Researcher: The target is phosphoheptose isomerase, or possibly one domain of it, and the binder is an 83-residue minibinder.

Target sequence: MKIYVDIDNTICKTEGMDYSKSSPIFANIEKINKLYDSGNEIIYWTARGSITKIDHFELTEKQLKKWNCKYHKLSVGQKPYYDLLICDKTKRIEEI

Starting binder: SNMRIEGIQQGKQVRITVEADKDEPLTPEVRREIERVIRGVLQAAMAEYSKDEIELFVEFEGEGNNEDINSYVFDVILRTINQ

Where does the binder sit?

Modeller: Its third strand pairs with the target's first strand through backbone hydrogen bonds to K2 and Y4. Its second helix lies against the target helix carrying K31, I32, K34 and L35, and several of its hydrophobic side chains gather around target M1. All structures and binding effects here come from computation rather than measurement.

Researcher: Each variant is compared with the reference, the best design so far. Binder L56 packs against target M1 and I3, and both L56 and V58 join in the strand pairing. How does L56F with V58A alter recognition?

Modeller: Predicted recognition worsens sharply, and no reliable pose emerges. Enlarging one side chain while shrinking its neighbour may spoil the strand's fit, but their effects can't be separated here.

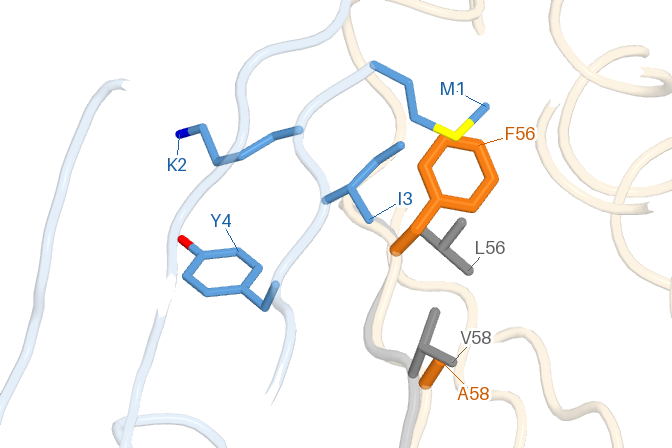
Binder changes L56F and V58A on the reference pose near target M1, K2, I3 and Y4, with old side chains gray, new ones orange and target residues blue. Each close-up shows one of several predicted models, with close polar atoms joined by dashes; the discussion ignores those that don't recur across predictions.

Researcher: Binder V58 makes a backbone hydrogen bond with target Y4. Should V58E be avoided?

Modeller: Yes, predicted binding drops steeply, with no trustworthy placement. Glutamate has the same backbone groups, so the likely trouble is its charge near hydrophobic target I3 and L35.

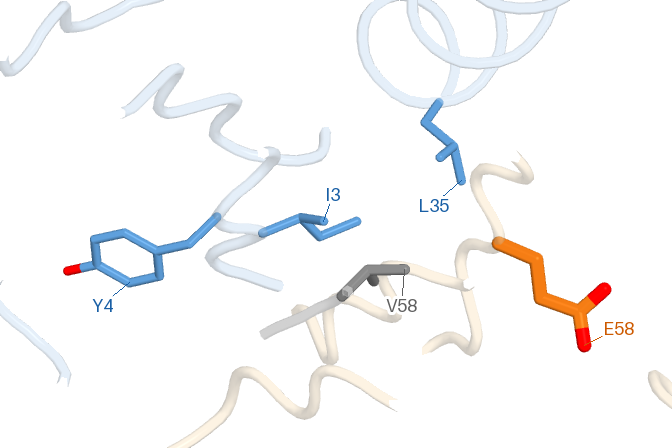
V58E on the reference pose, near target I3, Y4 and L35.

Researcher: Binder T17 has no consistent target contact, while loop residue N65 hydrogen-bonds to the backbone of target N9. Does T17E with N65P lose or gain affinity?

Modeller: It gains predicted affinity and becomes the reference. P65 rests against target N9, K13 and I25, while binder N70 and S71 gain hydrogen bonds to target N9 and N28 respectively. Proline may stiffen the loop and seat the following helix. E17 makes no lasting contact, but could still contribute.

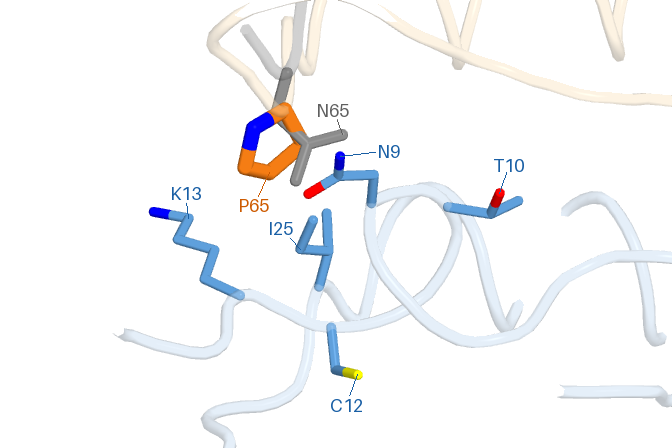
N65P beside target N9, T10, K13 and I25.

Researcher: Binder L78 leans on target K34 and L35. Assess whether L78N is likely to gain or lose affinity.

Modeller: Likely neither; predicted affinity holds, and the reference stays. N78 still touches L35 but not K34, and binder I77 loses L35. That packing seems to matter little.

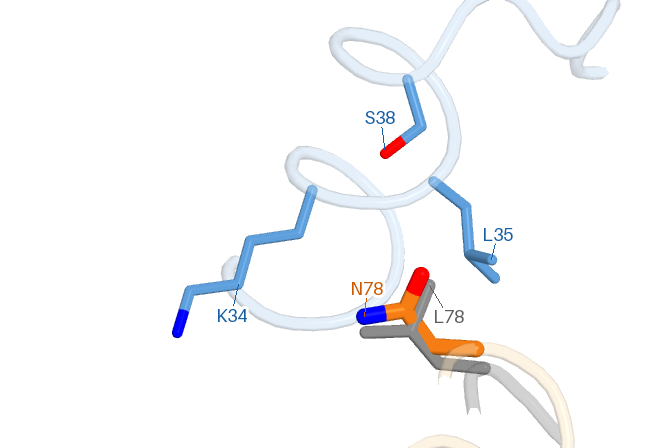
L78N beside target K34, L35 and S38.

Researcher: Binder Q10 packs against target L85 and hydrogen-bonds to its backbone, while binder E67 touches target I25. What happens to binding with Q10I and E67K?

Modeller: Predicted binding decreases greatly, leaving no dependable pose. Isoleucine has no side-chain hydrogen bond to offer, and K67 may repel target K13, which forms a salt bridge with E67 in the starting design. Either change could be responsible.

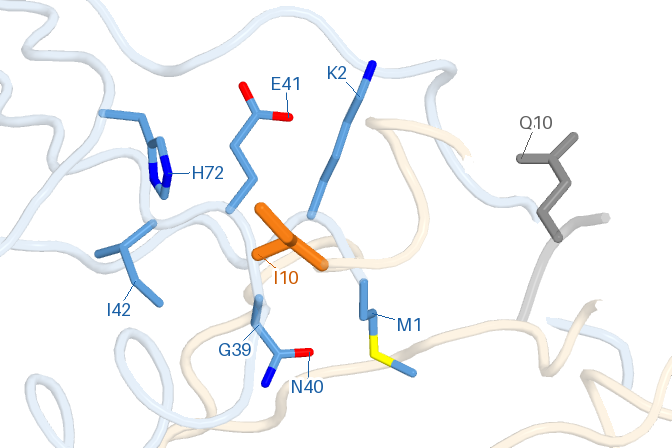
Q10I on the reference pose, with target M1, K2, N40, E41 and I42.

Researcher: Binder D52 only grazes target M1, and S71 has a hydrogen bond involving backbone with target N28. Are D52W and S71E tolerated together?

Modeller: No, much predicted affinity is lost, and the binder finds no convincing position. Glutamate may crowd the meeting of the helices, or tryptophan may disturb the loop; neither is isolated.

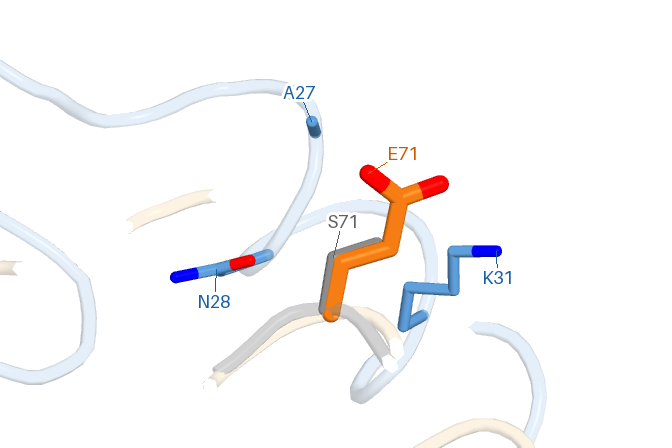
S71E on the reference pose, near target A27, N28 and K31.

Researcher: Binder L56 contacts target M1 and I3. How does L56F alone alter recognition?

Modeller: Predicted recognition worsens. F56 keeps those contacts and the strand pairing, while binder S71 switches its hydrogen bond from target N28 to K31. The ring may shift the binder, though the contacts don't clearly explain the loss.

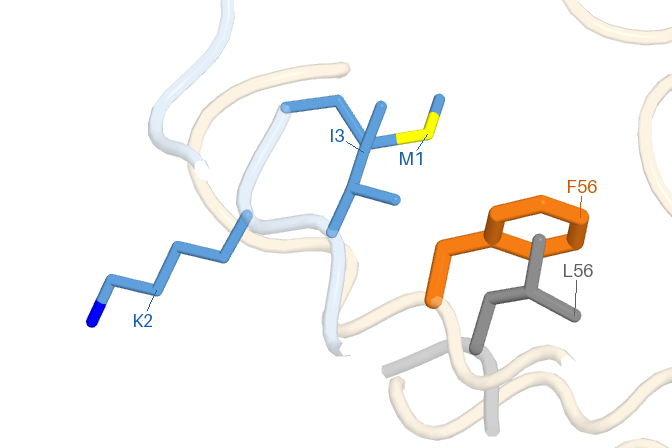
L56F beside target M1, K2 and I3.

Researcher: Binder R15, on the second strand, packs against target L85. Should R15L be avoided?

Modeller: No, it boosts predicted binding and joins the reference. L15 lies against target Y82. An uncharged, greasy side chain probably suits this largely hydrophobic patch better than arginine does.

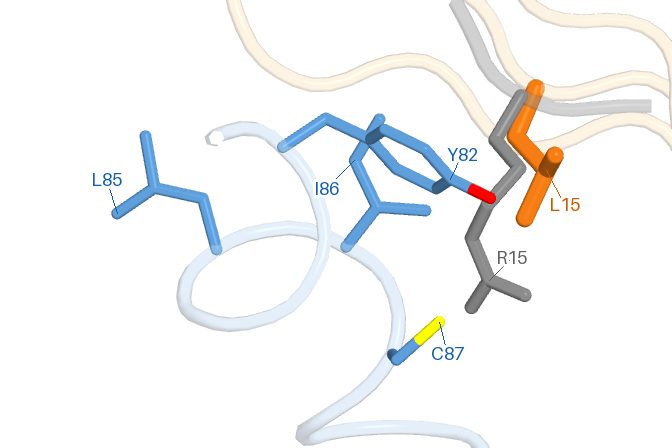
R15L beside target Y82, L85, I86 and C87.

Researcher: Binder L15 touches target Y82, and F74 nestles against target T10, K31 and I32. Does L15G with F74W lose or gain affinity?

Modeller: It loses a great deal of predicted affinity. G15 merely brushes target L84, and binder E17 comes near the like-charged target D88. W74 additionally reaches target I3, V5 and L35, so more contacts needn't mean a better design. Glycine may weaken the strand, or tryptophan may overfill its pocket.

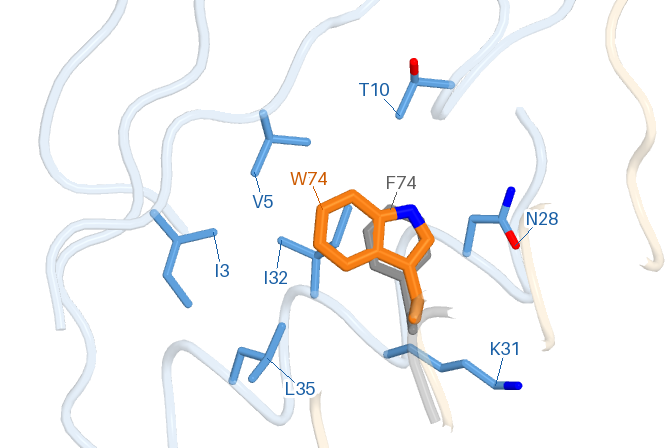
F74W among target I3, V5, T10, N28, K31, I32 and L35.

Researcher: Binder E55 packs along target K2 and Y4 and hydrogen-bonds to Y4, whose backbone also pairs with V58. Assess E55G with V58A.

Modeller: A large loss is predicted, with no credible pose. Both changes trim side chains and favor strand structure less, so together they plausibly loosen the pairing.

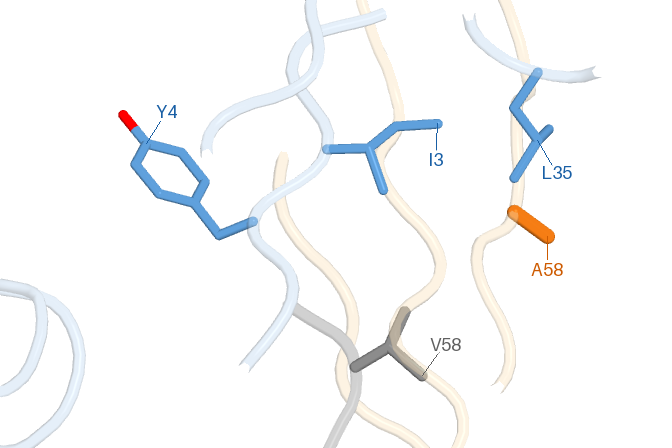
V58A on the reference pose, near target I3, Y4 and L35.

Researcher: Binder L56 still sits against target M1 and I3. What happens to binding with L56Y?

Modeller: Predicted binding decreases sharply, and the placement becomes unreliable. As with phenylalanine, the ring may be too bulky, and tyrosine also brings a hydroxyl into hydrophobic surroundings.

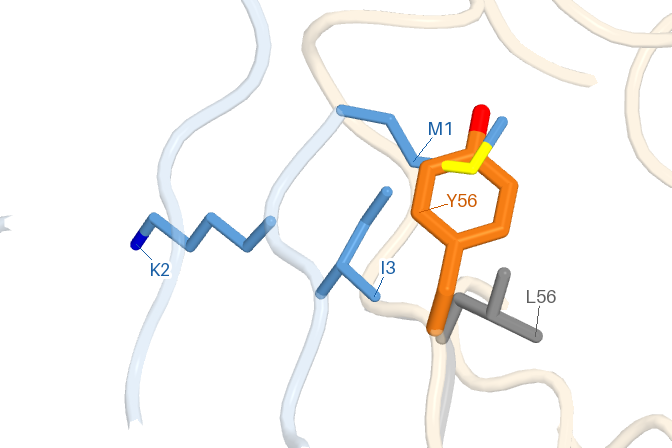
L56Y on the reference pose, near target M1, K2 and I3.

Researcher: Binder N70, in the second helix, hydrogen-bonds to the backbone of target N9. Is N70E tolerated without loss of affinity?

Modeller: Yes, predicted affinity even improves, making this the reference. E70 hydrogen-bonds to target N28 instead, and binder F74 now also packs against N28. The longer side chain may reach that partner while letting the helix settle comfortably.

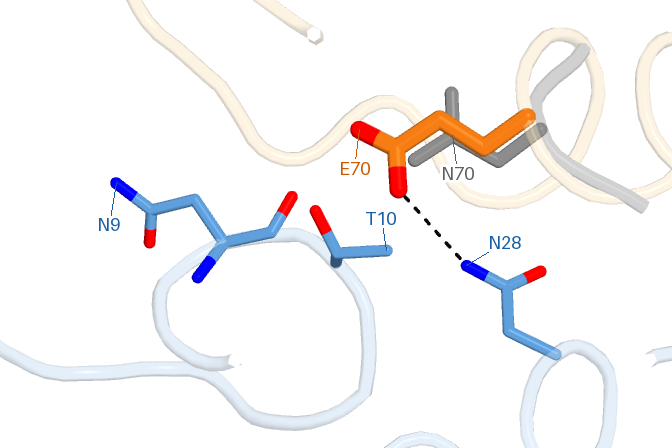
N70E beside target N9, T10 and N28.

Researcher: Binder L15 now lies against target L85, and F74 against target V5, T10, N28, K31 and I32. How does L15M with F74L alter recognition?

Modeller: Predicted recognition is about unchanged, so the reference stands. M15 keeps L85, while L74 keeps N28, K31 and I32. Binder F57 trades target P80 for W45 and L85. Both replacements remain hydrophobic, which probably suffices, although opposing effects could cancel.

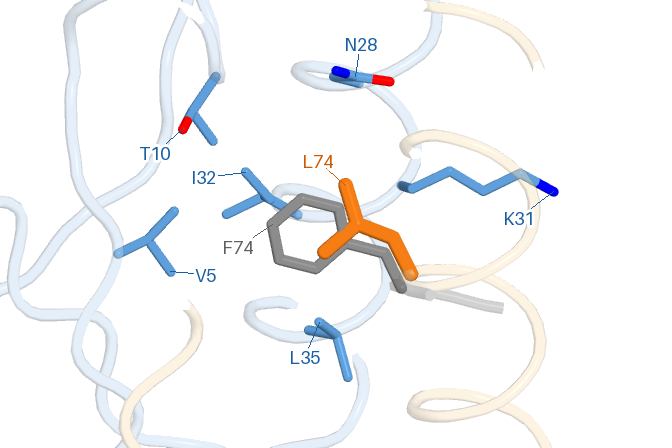
F74L among target V5, T10, N28, K31, I32 and L35.

Researcher: Binder L78 still touches target K34 and L35. Should L78N be avoided in this reference?

Modeller: Not necessarily; it is again predicted to be neutral, and isn't kept. N78 retains only L35, and binder F57 loses target P80. Leucine appears dispensable here.

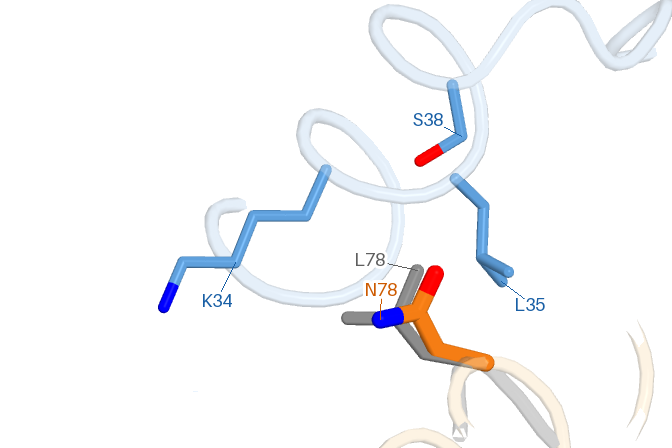
L78N beside target K34, L35 and S38.

Researcher: Binder L56 packs against target M1 and I3, and L78 against target K34 and L35. Does L56I with L78R lose or gain affinity?

Modeller: It loses predicted affinity heavily, with no clear binding arrangement. Isoleucine branches closer to the backbone and may fit poorly, while arginine could repel K34. The blame can't be assigned to either alone.

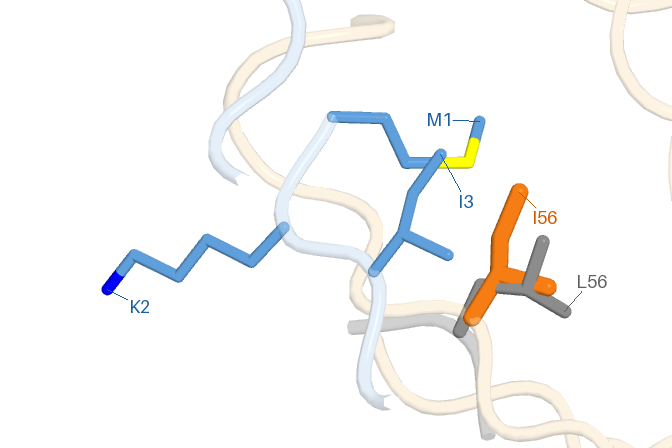
L56I on the reference pose, near target M1, K2 and I3.

Researcher: Binder loop residue D52 lightly brushes target M1 and K2. Assess whether D52S is likely to gain or lose affinity.

Modeller: Likely neither; computed affinity holds, and the reference is retained. S52 just skims M1, and binder F57 swaps target P80 for W45. The aspartate's charge seems unimportant at this fringe.

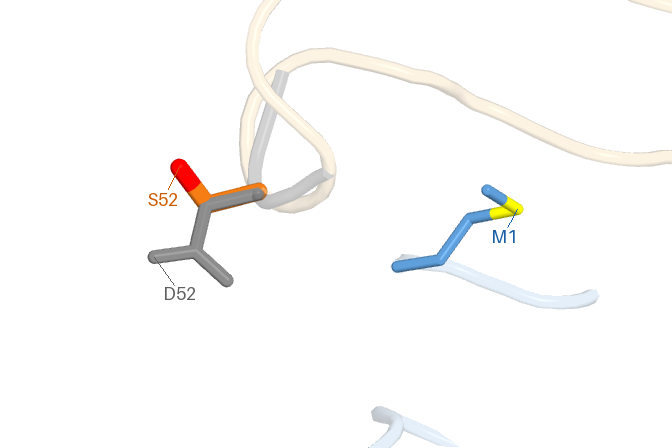
D52S beside target M1.

Researcher: Binder E70 hydrogen-bonds to target N28. What happens to binding with E70D?

Modeller: Predicted binding decreases, so E70 stays. D70 keeps the hydrogen bond, but binder S71 and F74 lose N28, and P65 loses target N9. Aspartate, short like the original asparagine, may reach N28 only at its neighbours' expense, suggesting that length matters beyond charge.

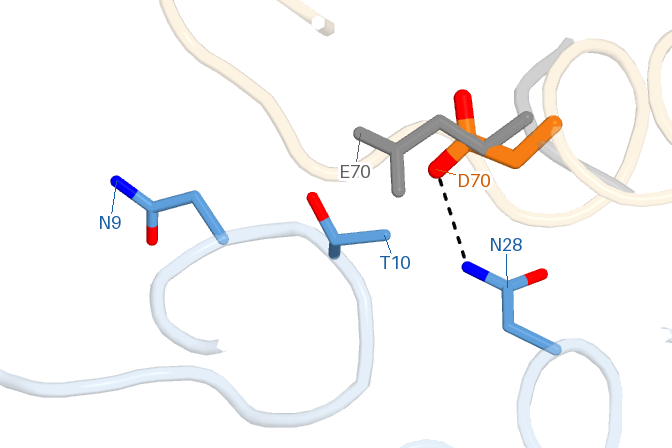
E70D beside target N9, T10 and N28.

Researcher: Which design is best overall?

Modeller: The one carrying R15L, T17E, N65P and N70E. It is predicted to be far better than the start, with a confidently modelled interface.

Final binder: SNMRIEGIQQGKQVLIEVEADKDEPLTPEVRREIERVIRGVLQAAMAEYSKDEIELFVEFEGEGPNEDIESYVFDVILRTINQ

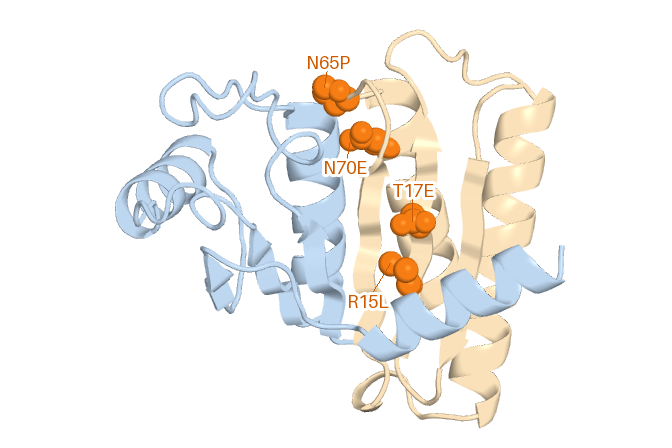
The whole final complex, with the target pale blue, the binder pale orange and side chains that differ from the start as orange spheres.

Researcher: What does this target want from a binder?

Modeller: The predictions favor an intact strand, binder I54 to V58, paired with target K2 and Y4, with leucine at 56 against target M1 and I3 and valine at 58. Binder L42, M46 and I81 also surround M1, though their importance is untested.

On the helical side, they favor glutamate at binder 70 reaching target N28, and phenylalanine, or perhaps leucine, at 74 against target K31 and I32. Proline at 65, seen only alongside E17, fits by target N9, K13 and I25, while binder E67 and D75 form salt bridges with target K13 and K31. Binder 15 favors a hydrophobic side chain, such as leucine, near target Y82 and L85. Positions 52 and 78 accept serine and asparagine respectively.

The predictions argue against aromatic rings at 56, glutamate at 58 and aspartate at 70. Glycine in the strands, tryptophan at 52 or 74, glutamate at 71, isoleucine at 10 or 56, alanine at 58 and positive charge at 67 or 78 are suspect too, but each appears only in paired changes.